# Mutating a nanobody against a Lactobacillaceae transcription regulator

Target, a transcription regulator from Lactobacillaceae: MNLTGTPAQLKMFEALAVLLNRMPMHQVSITEIIKTAGVSRSTFYLYYTDFSAFIQDLENRLLKHVDQTQKRDLKSAINATAISPDFNTAYPVFLALVKGIEDNFPLFKALTEQDNSRQFIEIFQLSLSETLFANLEENMENKAFFEGIPADYAMPIFFSTILTIVLHWLHKKNPEPAAVVAQLITRSRYVAPYELFKPKAEP

Starting nanobody, numbered sequentially along the chain: QVQLQESGGGLVQAGGSLRLSCAASGSDVSRALMTWYRQAPGKQREWVATMTMLGTTRYASSVEGRFTLSRDNAKNTVYLQMNSLKPEDTAVYYCNLRRRYEAYWGQGTQVTVSS

Co-folded model of the target and the binder:
């Protein structure tokens, strides 16, 4: 686990990670969190009004870690690099993204389970778009994002592809290393959808 | 500083209607995930409905078809229209605003549905 917070908060986040090894998220209670973390009930309520507030804070810190990892590891403008047609220019952006998620893989996996994960997925997509396209608004004014595709469609197309690959990876039985997933994300931007299904050529 | 003020709660008979309001200051409701939660006595806070930045709405199965979210950007306010109310809808209703890395809660408004 690689997160920021007070010592009490970190104990409670770690307790959640421990509990998720033996029970699903919907069975976790505040009582089990505080018992596992070794903190008082009054300590929990010092920070959080309820379990939903606790989970929202954890989600926000997970996404902040991803953003900070990208900013730390990248020295050039992230938005221009993310949309570059050059593989070697774009790949480092997606590698930093996937590594930032991998640092807290069990928590990301648990929080993106289908039942009540839509809110987190939407906030994740927002965070991703703001990180990758910070200050892009000036460059998008009076411009089509892709020829013949309006920006209000182009942005969802771009981010939904990335998010779909990440969600698939998080829920695989044998997830690949971050470098492999980042390569797949980067290549997916250059291959037309129909090219994904080309017949295998044989001599 | 982001602040949320819920209003519109009250006492209503089963089958009746109420309209809750969540007025925000310090942040645009159109640039956030706006969510209603509710908490019945002795129970955990539960998700009721969410409106995305694009205006798409989602509802808990227990309220779908009876509750409707809407947004007025000029007033920076989100509304929850609650129809066909049942005694099990009795709870304190909370507004929640989420942005990147941040979440804010209102103080809540009481809804009581009598049989």
């Amino acid at each position: 686990m690689n997160l920021t917070g007070t010592p009490a908060q970190l104990k409670m986040f770690e307790a959640l990670a421990v509990l998720l090894n033996r029970m699903p998220m919907h069975q976790v209670s505040i009582t089990e969190i505080i018992k596992t973390a070794g903190v008082s009930r009054s300590t929990f309520y010092l920070y959080y009004t309820d379990f939903s507030a606790f989970i929202q804070d954890l989600e926000n810190r997970l996404l902040k870690h991803v953003d900070q990892t990208q900013k730390r590891d990248l020295k050039s403008a992230i938005n221009a690099t993310a949309i570059s047609p050059d593989f070697n220019t774009a790949y480092p952006v997606f590698l930093a993204l996937v590594k930032g998620i991998e640092d807290n893989f069990p928590l990301f996996k648990a929080l993106t389970e289908q039942d009540n994960s839509r809110q987190f997925i939407e906030i994740f997509q927002l965070s991703l778009s703001e990180t990758l396209f910070a200050n892009l608004e000036e460059n998008m004014e009076n411009k089509a994002f892709f020829e013949g595709i309006p920006a209000d469609y182009a942005m969802p197309i771009f981010f939904s592809t990335i998010l779909t690959i990440v969600l698939h990876w998080l829920h695989k039985k044998n997830p690949e290393p971050a470098a492999v997933v980042a390569q797949l994300i980067t290549r997916s931007r250059y291959v037309a959808p129909y090219e994904l299904f080309k017949p295998k050529a044989e001599p | 500083q982001v602040q949320l003020q819920e209003s519109g709660g009250g006492l209503v008979q089963a089958g009746g209607s109420l309209r809750l309001s969540c007025a925000a200051s310090g942040s645009d409701v159109s640039r956030a995930l706006m969510t209603w939660y509710r908490q019945a006595p002795g129970k955990q806070r539960e998700w009721v409905a969410t409106m995305t930045m694009l205006g798409t709405t989602r509802y808990a199965s227990s309220v779908e078809g009876r509750f409707t979210l809407s947004r007025d950007n000029a007033k920076n306010t989100v509304y929850l229209q609650m129809n066909s109310l049942k005694p099990e809808d009795t709870a304190v209703y909370y507004c929640n605003l989420r942005r990147r890395y941040e979440a804010y809660w209102g103080q809540g408004t009481q809804v009581t549905v009598s049989s």

All structures and effects here come from comparing computed predictions, not from measurements.

## Round 1

Q: CDR2's Thr52 grazes target Glu122, while CDR3's Tyr101 lies against target Leu63, Lys64 and Asp67, hydrogen-bonding to the last. What does Thr52Val + Tyr101Asp do?

A: It underperforms the starting design, our first reference, by far in silico. No reliable pose emerges. Losing the ring and placing a carboxylate near target Asp67 may be responsible, though Val52 could contribute.

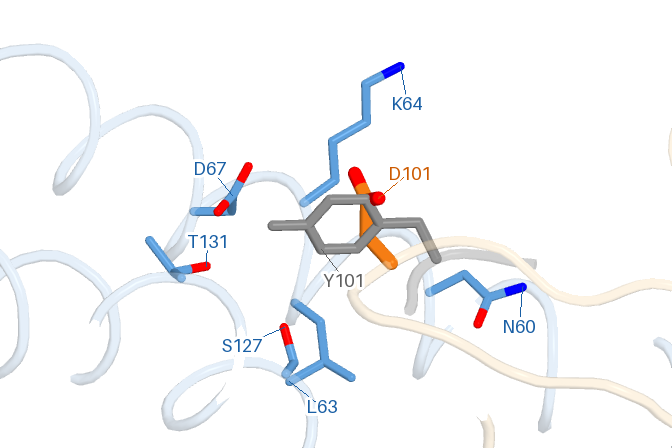
Tyr101Asp near target Leu63, Lys64 and Asp67, with the old side chain gray, the new orange and target residues blue. Dashes in these pictures mark polar contacts in a single prediction; a bond that most other predictions lack is treated as absent in the text.

## Round 2

Q: CDR3's Arg98 contacts target Gln56 and Ile123, salt-bridges Glu59 and hydrogen-bonds to Asn60. How does Arg98His + Tyr101Phe fare, which also removes the neighboring tyrosine's hydroxyl?

A: It is predicted to impair binding severely. The placement becomes uncertain. Shorter and mostly neutral, histidine probably cannot replace arginine's salt bridge, but the two effects are not separated.

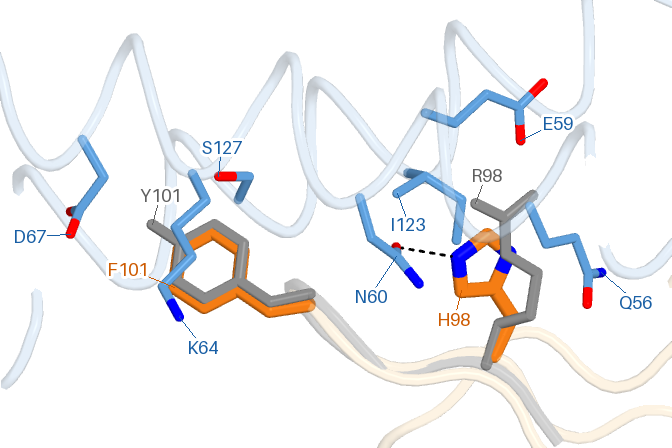
Arg98His + Tyr101Phe near target Glu59, Asn60 and Asp67.

## Round 3

Q: CDR3's Arg99 only brushes target Asn60, Ile123 and Leu126. What follows from Arg99Leu + Tyr101Lys, which also replaces the ring beside target Leu63?

A: The pair comes out far behind in the prediction. No dependable complex is modelled. Lysine might suit target Asp67 but could repel Lys64, and Leu99's share is unknown.

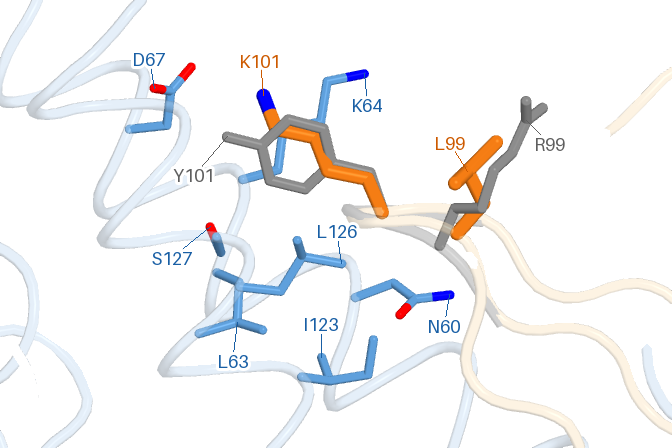
Arg99Leu + Tyr101Lys overlaid on the reference pose, near target Lys64, Asp67 and Leu126.

## Round 4

Q: CDR3's Ala103 rests against target Gln56. What is the effect of Ala103Gln?

A: The variant is predicted to bind more weakly. Gln103 hydrogen-bonds to target Gln56 and Thr52 packs against target Glu122, but Asn96 loses its bond to Gln56 and Arg45 its salt bridge to target Asp50. The longer side chain seems to displace existing interactions.

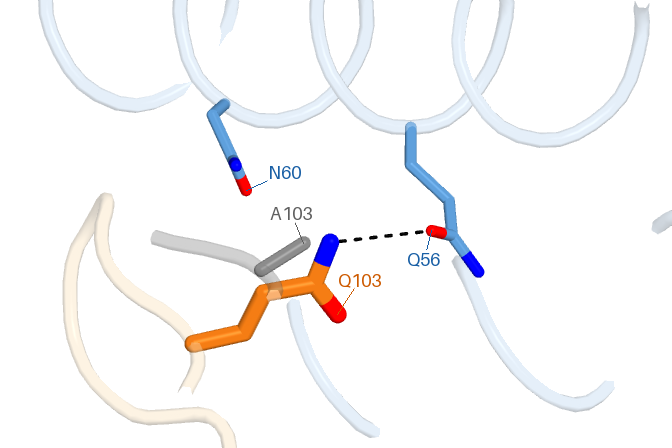
Ala103Gln beside target Gln56 and Asn60.

## Round 5

Q: Thr52 hardly reaches target Glu122, and Tyr101's hydroxyl can bond to target Asp67. How does Thr52Tyr + Tyr101Phe compare?

A: It outperforms the reference in silico and replaces it. Tyr52 packs against target Arg118 and Glu122, while Phe101 still covers target Leu63, Lys64 and Asp67. The added surface plausibly outweighs losing the hydroxyl's bond and Arg58's salt bridge to target Glu122. Phenylalanine's fit here also points toward Arg98His as the problem in round 2.

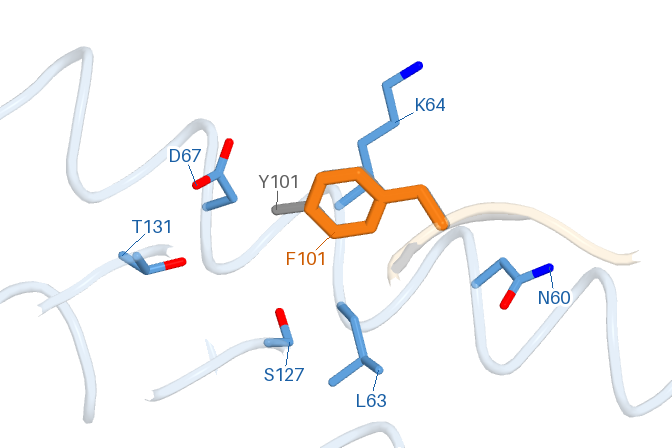
Tyr101Phe near target Leu63, Lys64 and Asp67.

## Round 6

Q: Tyr52 leans on target Arg118 and Glu122. CDR3's Arg100 salt-bridges target Asp67, contacts Ser127 and Glu130, and hydrogen-bonds to Thr131. What about Tyr52His + Arg100His?

A: Predicted binding is much weaker. The model finds no convincing pose. Histidine offers less surface at 52 and less reach and charge at 100, and either loss could matter.

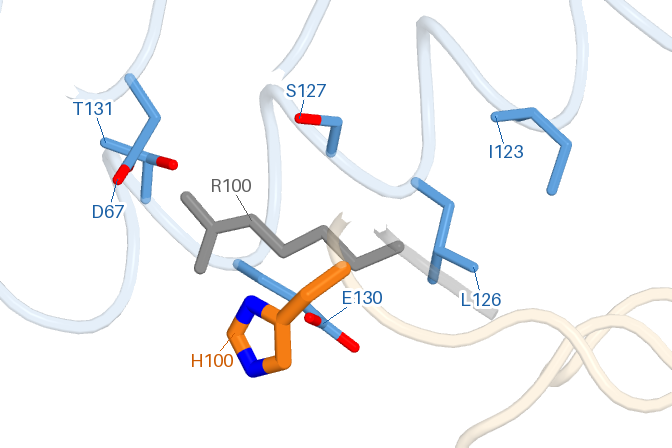
Arg100His near target Asp67, Glu130 and Thr131.

## Round 7

Q: Arg100 and Phe101 both meet target Asp67. What happens with Arg100Gly + Phe101Tyr?

A: This variant falls far behind in the prediction. Its pose is unresolved. Since the starting design accommodated Tyr101, the likelier cause is glycine, which removes the salt bridge and may loosen the loop.

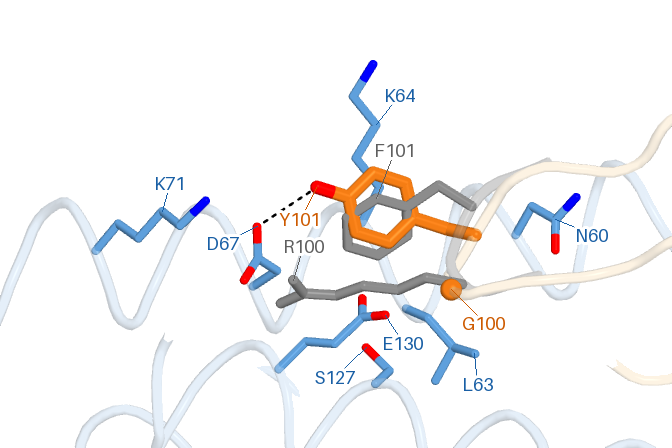
Arg100Gly + Phe101Tyr near target Asp67, Lys71 and Glu130.

## Round 8

Q: CDR1's Thr35 skims target Gln119, and Phe101 covers target Leu63, Lys64 and Asp67. How does Thr35Gln + Phe101Asp perform?

A: It underperforms badly in silico. Again no trustworthy pose appears. Both variants carrying Asp101 behave this way, suggesting that a small acid suits this patch poorly, although neither isolates it.

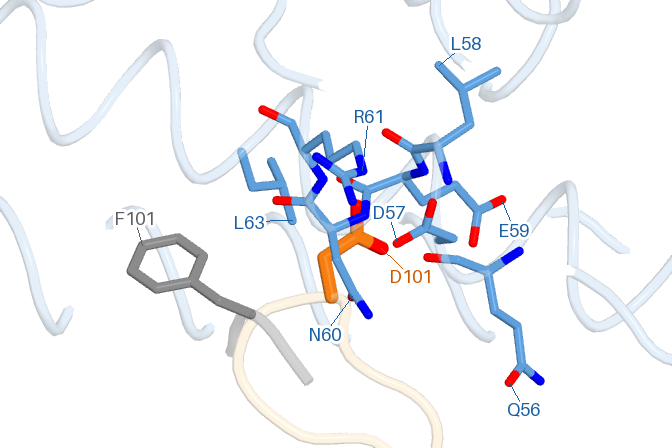
Phe101Asp overlaid on the reference pose, near target Glu59, Asn60 and Leu63.

## Round 9

Q: Thr35 makes only marginal contact with target Gln119. What does removing a methyl group through Thr35Ser do?

A: It is predicted to improve binding, and the variant becomes the reference. Ser35 touches target Gln119 just as lightly, so the contacts do not explain the gain.

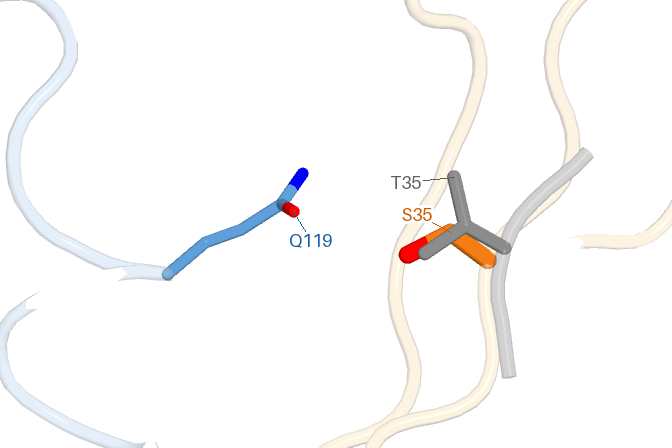
Thr35Ser beside target Gln119.

## Round 10

Q: CDR2's Arg58 sits near the likewise positive target Arg118, and Arg99 brushes target Asn60, Ile123 and Leu126. Where does Arg58Asn + Arg99Tyr land?

A: It comes out ahead in the prediction and is the new reference. Tyr99 packs against target Leu126 and Glu130, hydrogen-bonding to the latter. Asn58 just grazes target Arg118, which now bonds to the binder's Thr56, while Arg100 loses a salt bridge to target Glu130. Reduced repulsion and added packing may both help.

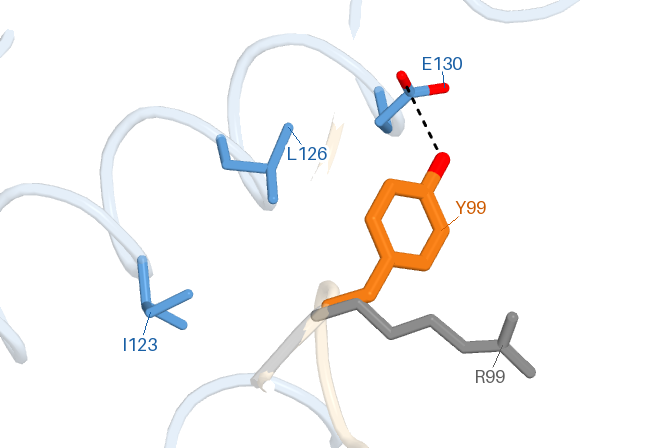
Arg99Tyr near target Ile123, Leu126 and Glu130.

## Round 11

Q: CDR3's Asn96 hydrogen-bonds to target Gln56, and Tyr99 to target Glu130. What results from Asn96Thr + Tyr99Trp?

A: The pair is predicted to bind far more weakly. Thr96 has no stable target contact, and Trp99 keeps the packing without the hydrogen bond. Framework Tyr37 also loses its bond to target Gln56, though Trp105 gains one. Disrupted polar pairing at either site could be the cause.

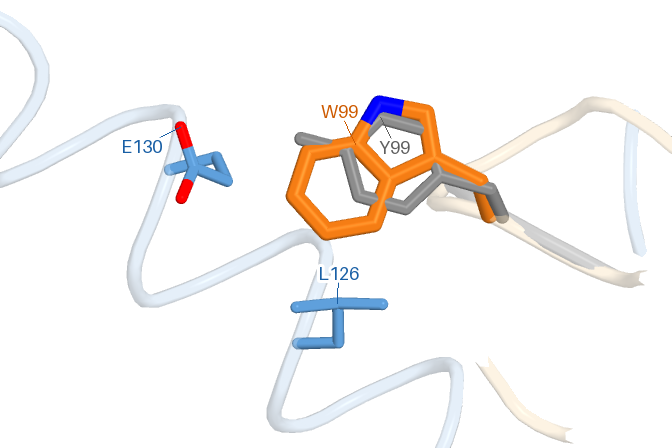
Tyr99Trp beside target Leu126 and Glu130.

## Round 12

Q: CDR1's Leu33 nestles against target Gln119 and Ile123, and Tyr52 against target Arg118, Gln119 and Glu122. How does Leu33Trp + Tyr52Asn fare?

A: It greatly underperforms the reference in silico. Trp33 additionally reaches target Glu122 and Leu126, but Asn52 retains only a faint touch on Glu122, and nearby polar contacts reshuffle. The lost tyrosine packing, the tryptophan's bulk or both may be costly.

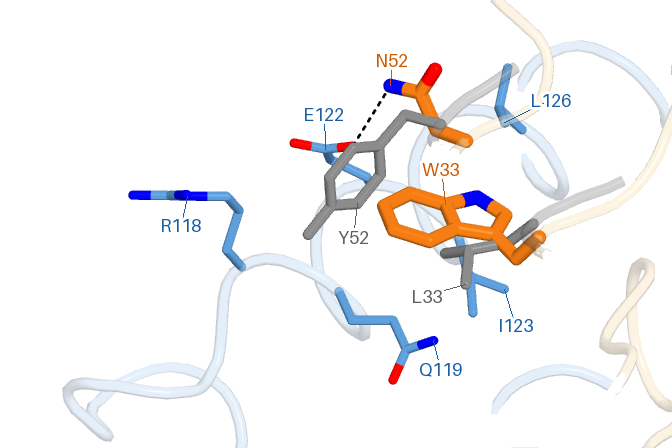
Leu33Trp + Tyr52Asn near target Arg118, Gln119, Glu122 and Ile123.

## Round 13

Q: Arg98 pairs with target Glu59 and Asn60. Phe101 covers target Leu63, Lys64 and Asp67, its backbone bonding to Asn60. What does Arg98Leu + Phe101Gln do?

A: It is predicted to impair binding heavily. No credible pose remains. Leucine cannot form the salt bridge and glutamine lacks the ring, so two likely anchors go together.

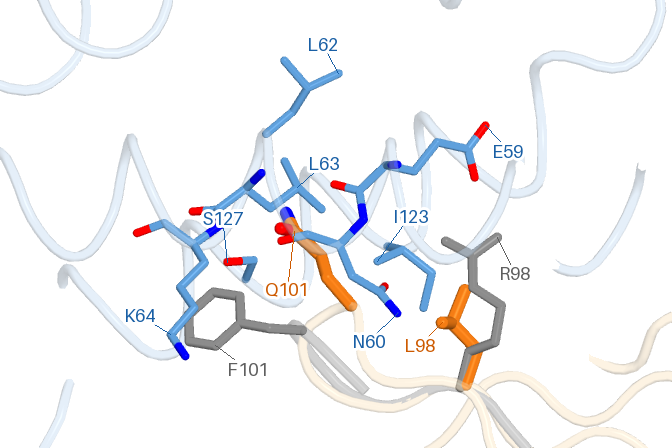
Arg98Leu + Phe101Gln overlaid on the reference pose, near target Glu59, Asn60 and Leu63.

## Round 14

Q: Leu33 contacts target Gln119 and Ile123, while Arg100 links target Asp67, Glu130 and Thr131. What comes of Leu33Arg + Arg100Pro?

A: The prediction puts it far behind. The nanobody adopts a different pose, with Arg33 salt-bridging target Glu130 and Glu137, and Pro100 against target Glu122 and Leu126. Charging a hydrophobic contact and replacing the arginine with rigid proline may each undermine the original arrangement.

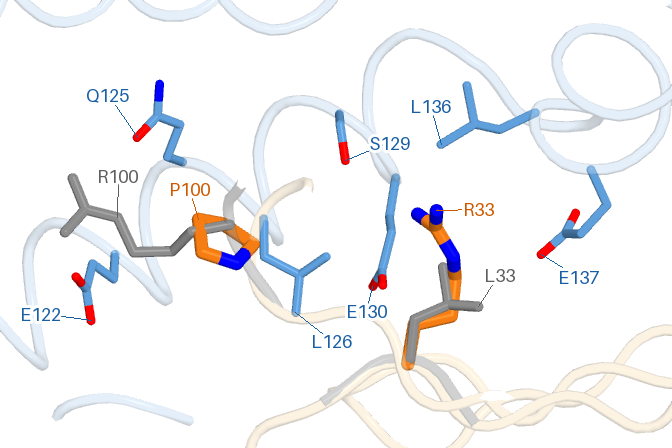
Leu33Arg + Arg100Pro near target Leu126, Glu130 and Glu137, with the old binder overlaid on the new pose.

## Round 15

Q: Asn96 hydrogen-bonds to target Gln56. What is the effect of the similarly shaped but charged Asn96Asp?

A: Much weaker binding is predicted. Asp96 keeps the bond, yet as in round 11, Trp105 bonds to target Gln56 while Tyr37 lets go, and Arg45 loses a bond to target Thr49. Asparagine's amide, which both donates and accepts hydrogen bonds, may organize this network.

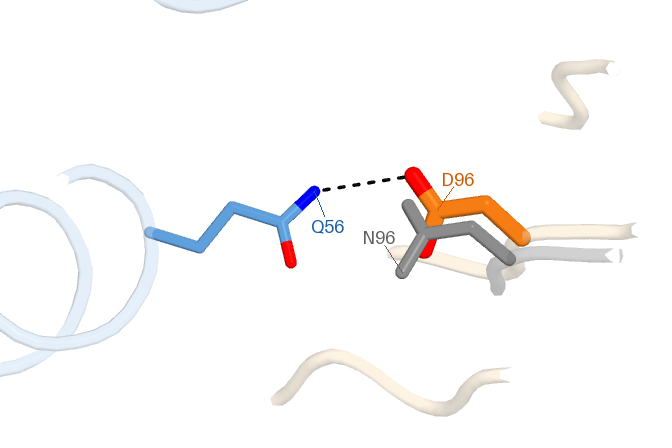
Asn96Asp beside target Gln56.

## Round 16

Q: Phe101 packs against target Leu63, Lys64 and Asp67, with a backbone bond to target Asn60. How does Phe101Met compare?

A: Methionine underperforms in silico. It touches the same three residues, and the binder's Glu102 gains a salt bridge to target Lys64, but the backbone bond disappears. A flat, rigid ring probably seats the loop better than a flexible chain.

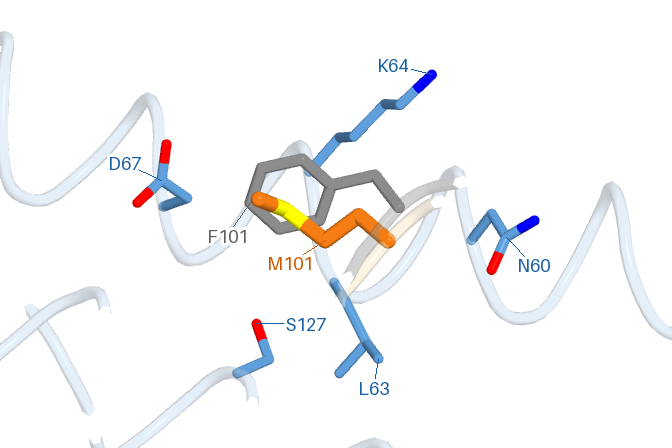
Phe101Met near target Asn60, Leu63, Lys64 and Asp67.

## What the predictions favor

The best design comes from round 10 and carries Thr35Ser + Thr52Tyr + Arg58Asn + Arg99Tyr + Tyr101Phe. It far outperforms the start in silico, with a confidently modelled interface.

Its sequence: QVQLQESGGGLVQAGGSLRLSCAASGSDVSRALMSWYRQAPGKQREWVATMYMLGTTNYASSVEGRFTLSRDNAKNTVYLQMNSLKPEDTAVYYCNLRYRFEAYWGQGTQVTVSS

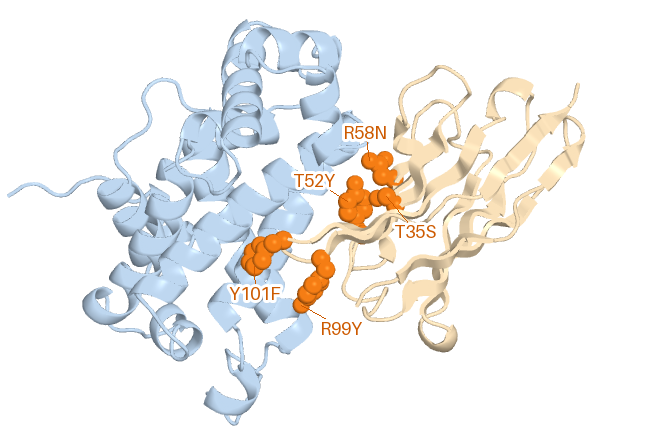
The final complex, with the target pale blue, the binder pale orange and the mutated side chains as orange spheres.

Against this largely helical site, the predictions favor aromatic rings at three binder positions: Tyr52 on target Arg118 and Glu122, Tyr99 on target Leu126 and Glu130, and Phe101 on target Leu63, Lys64 and Asp67. They also favor keeping long, positive Arg98 and Arg100 opposite target Glu59 and Asp67, hydrophobic Leu33 against target Ile123, and neutral Asn58 near target Arg118. Most of this evidence comes from paired mutations, so individual contributions remain uncertain.

Single mutations support small side chains at 35 and 103, and asparagine at 96, which shares target Gln56 with framework Tyr37. The predictions advise against an acid at 96, a longer side chain at 103, giving up the ring at 101, and trading away the arginines at 98 and 100.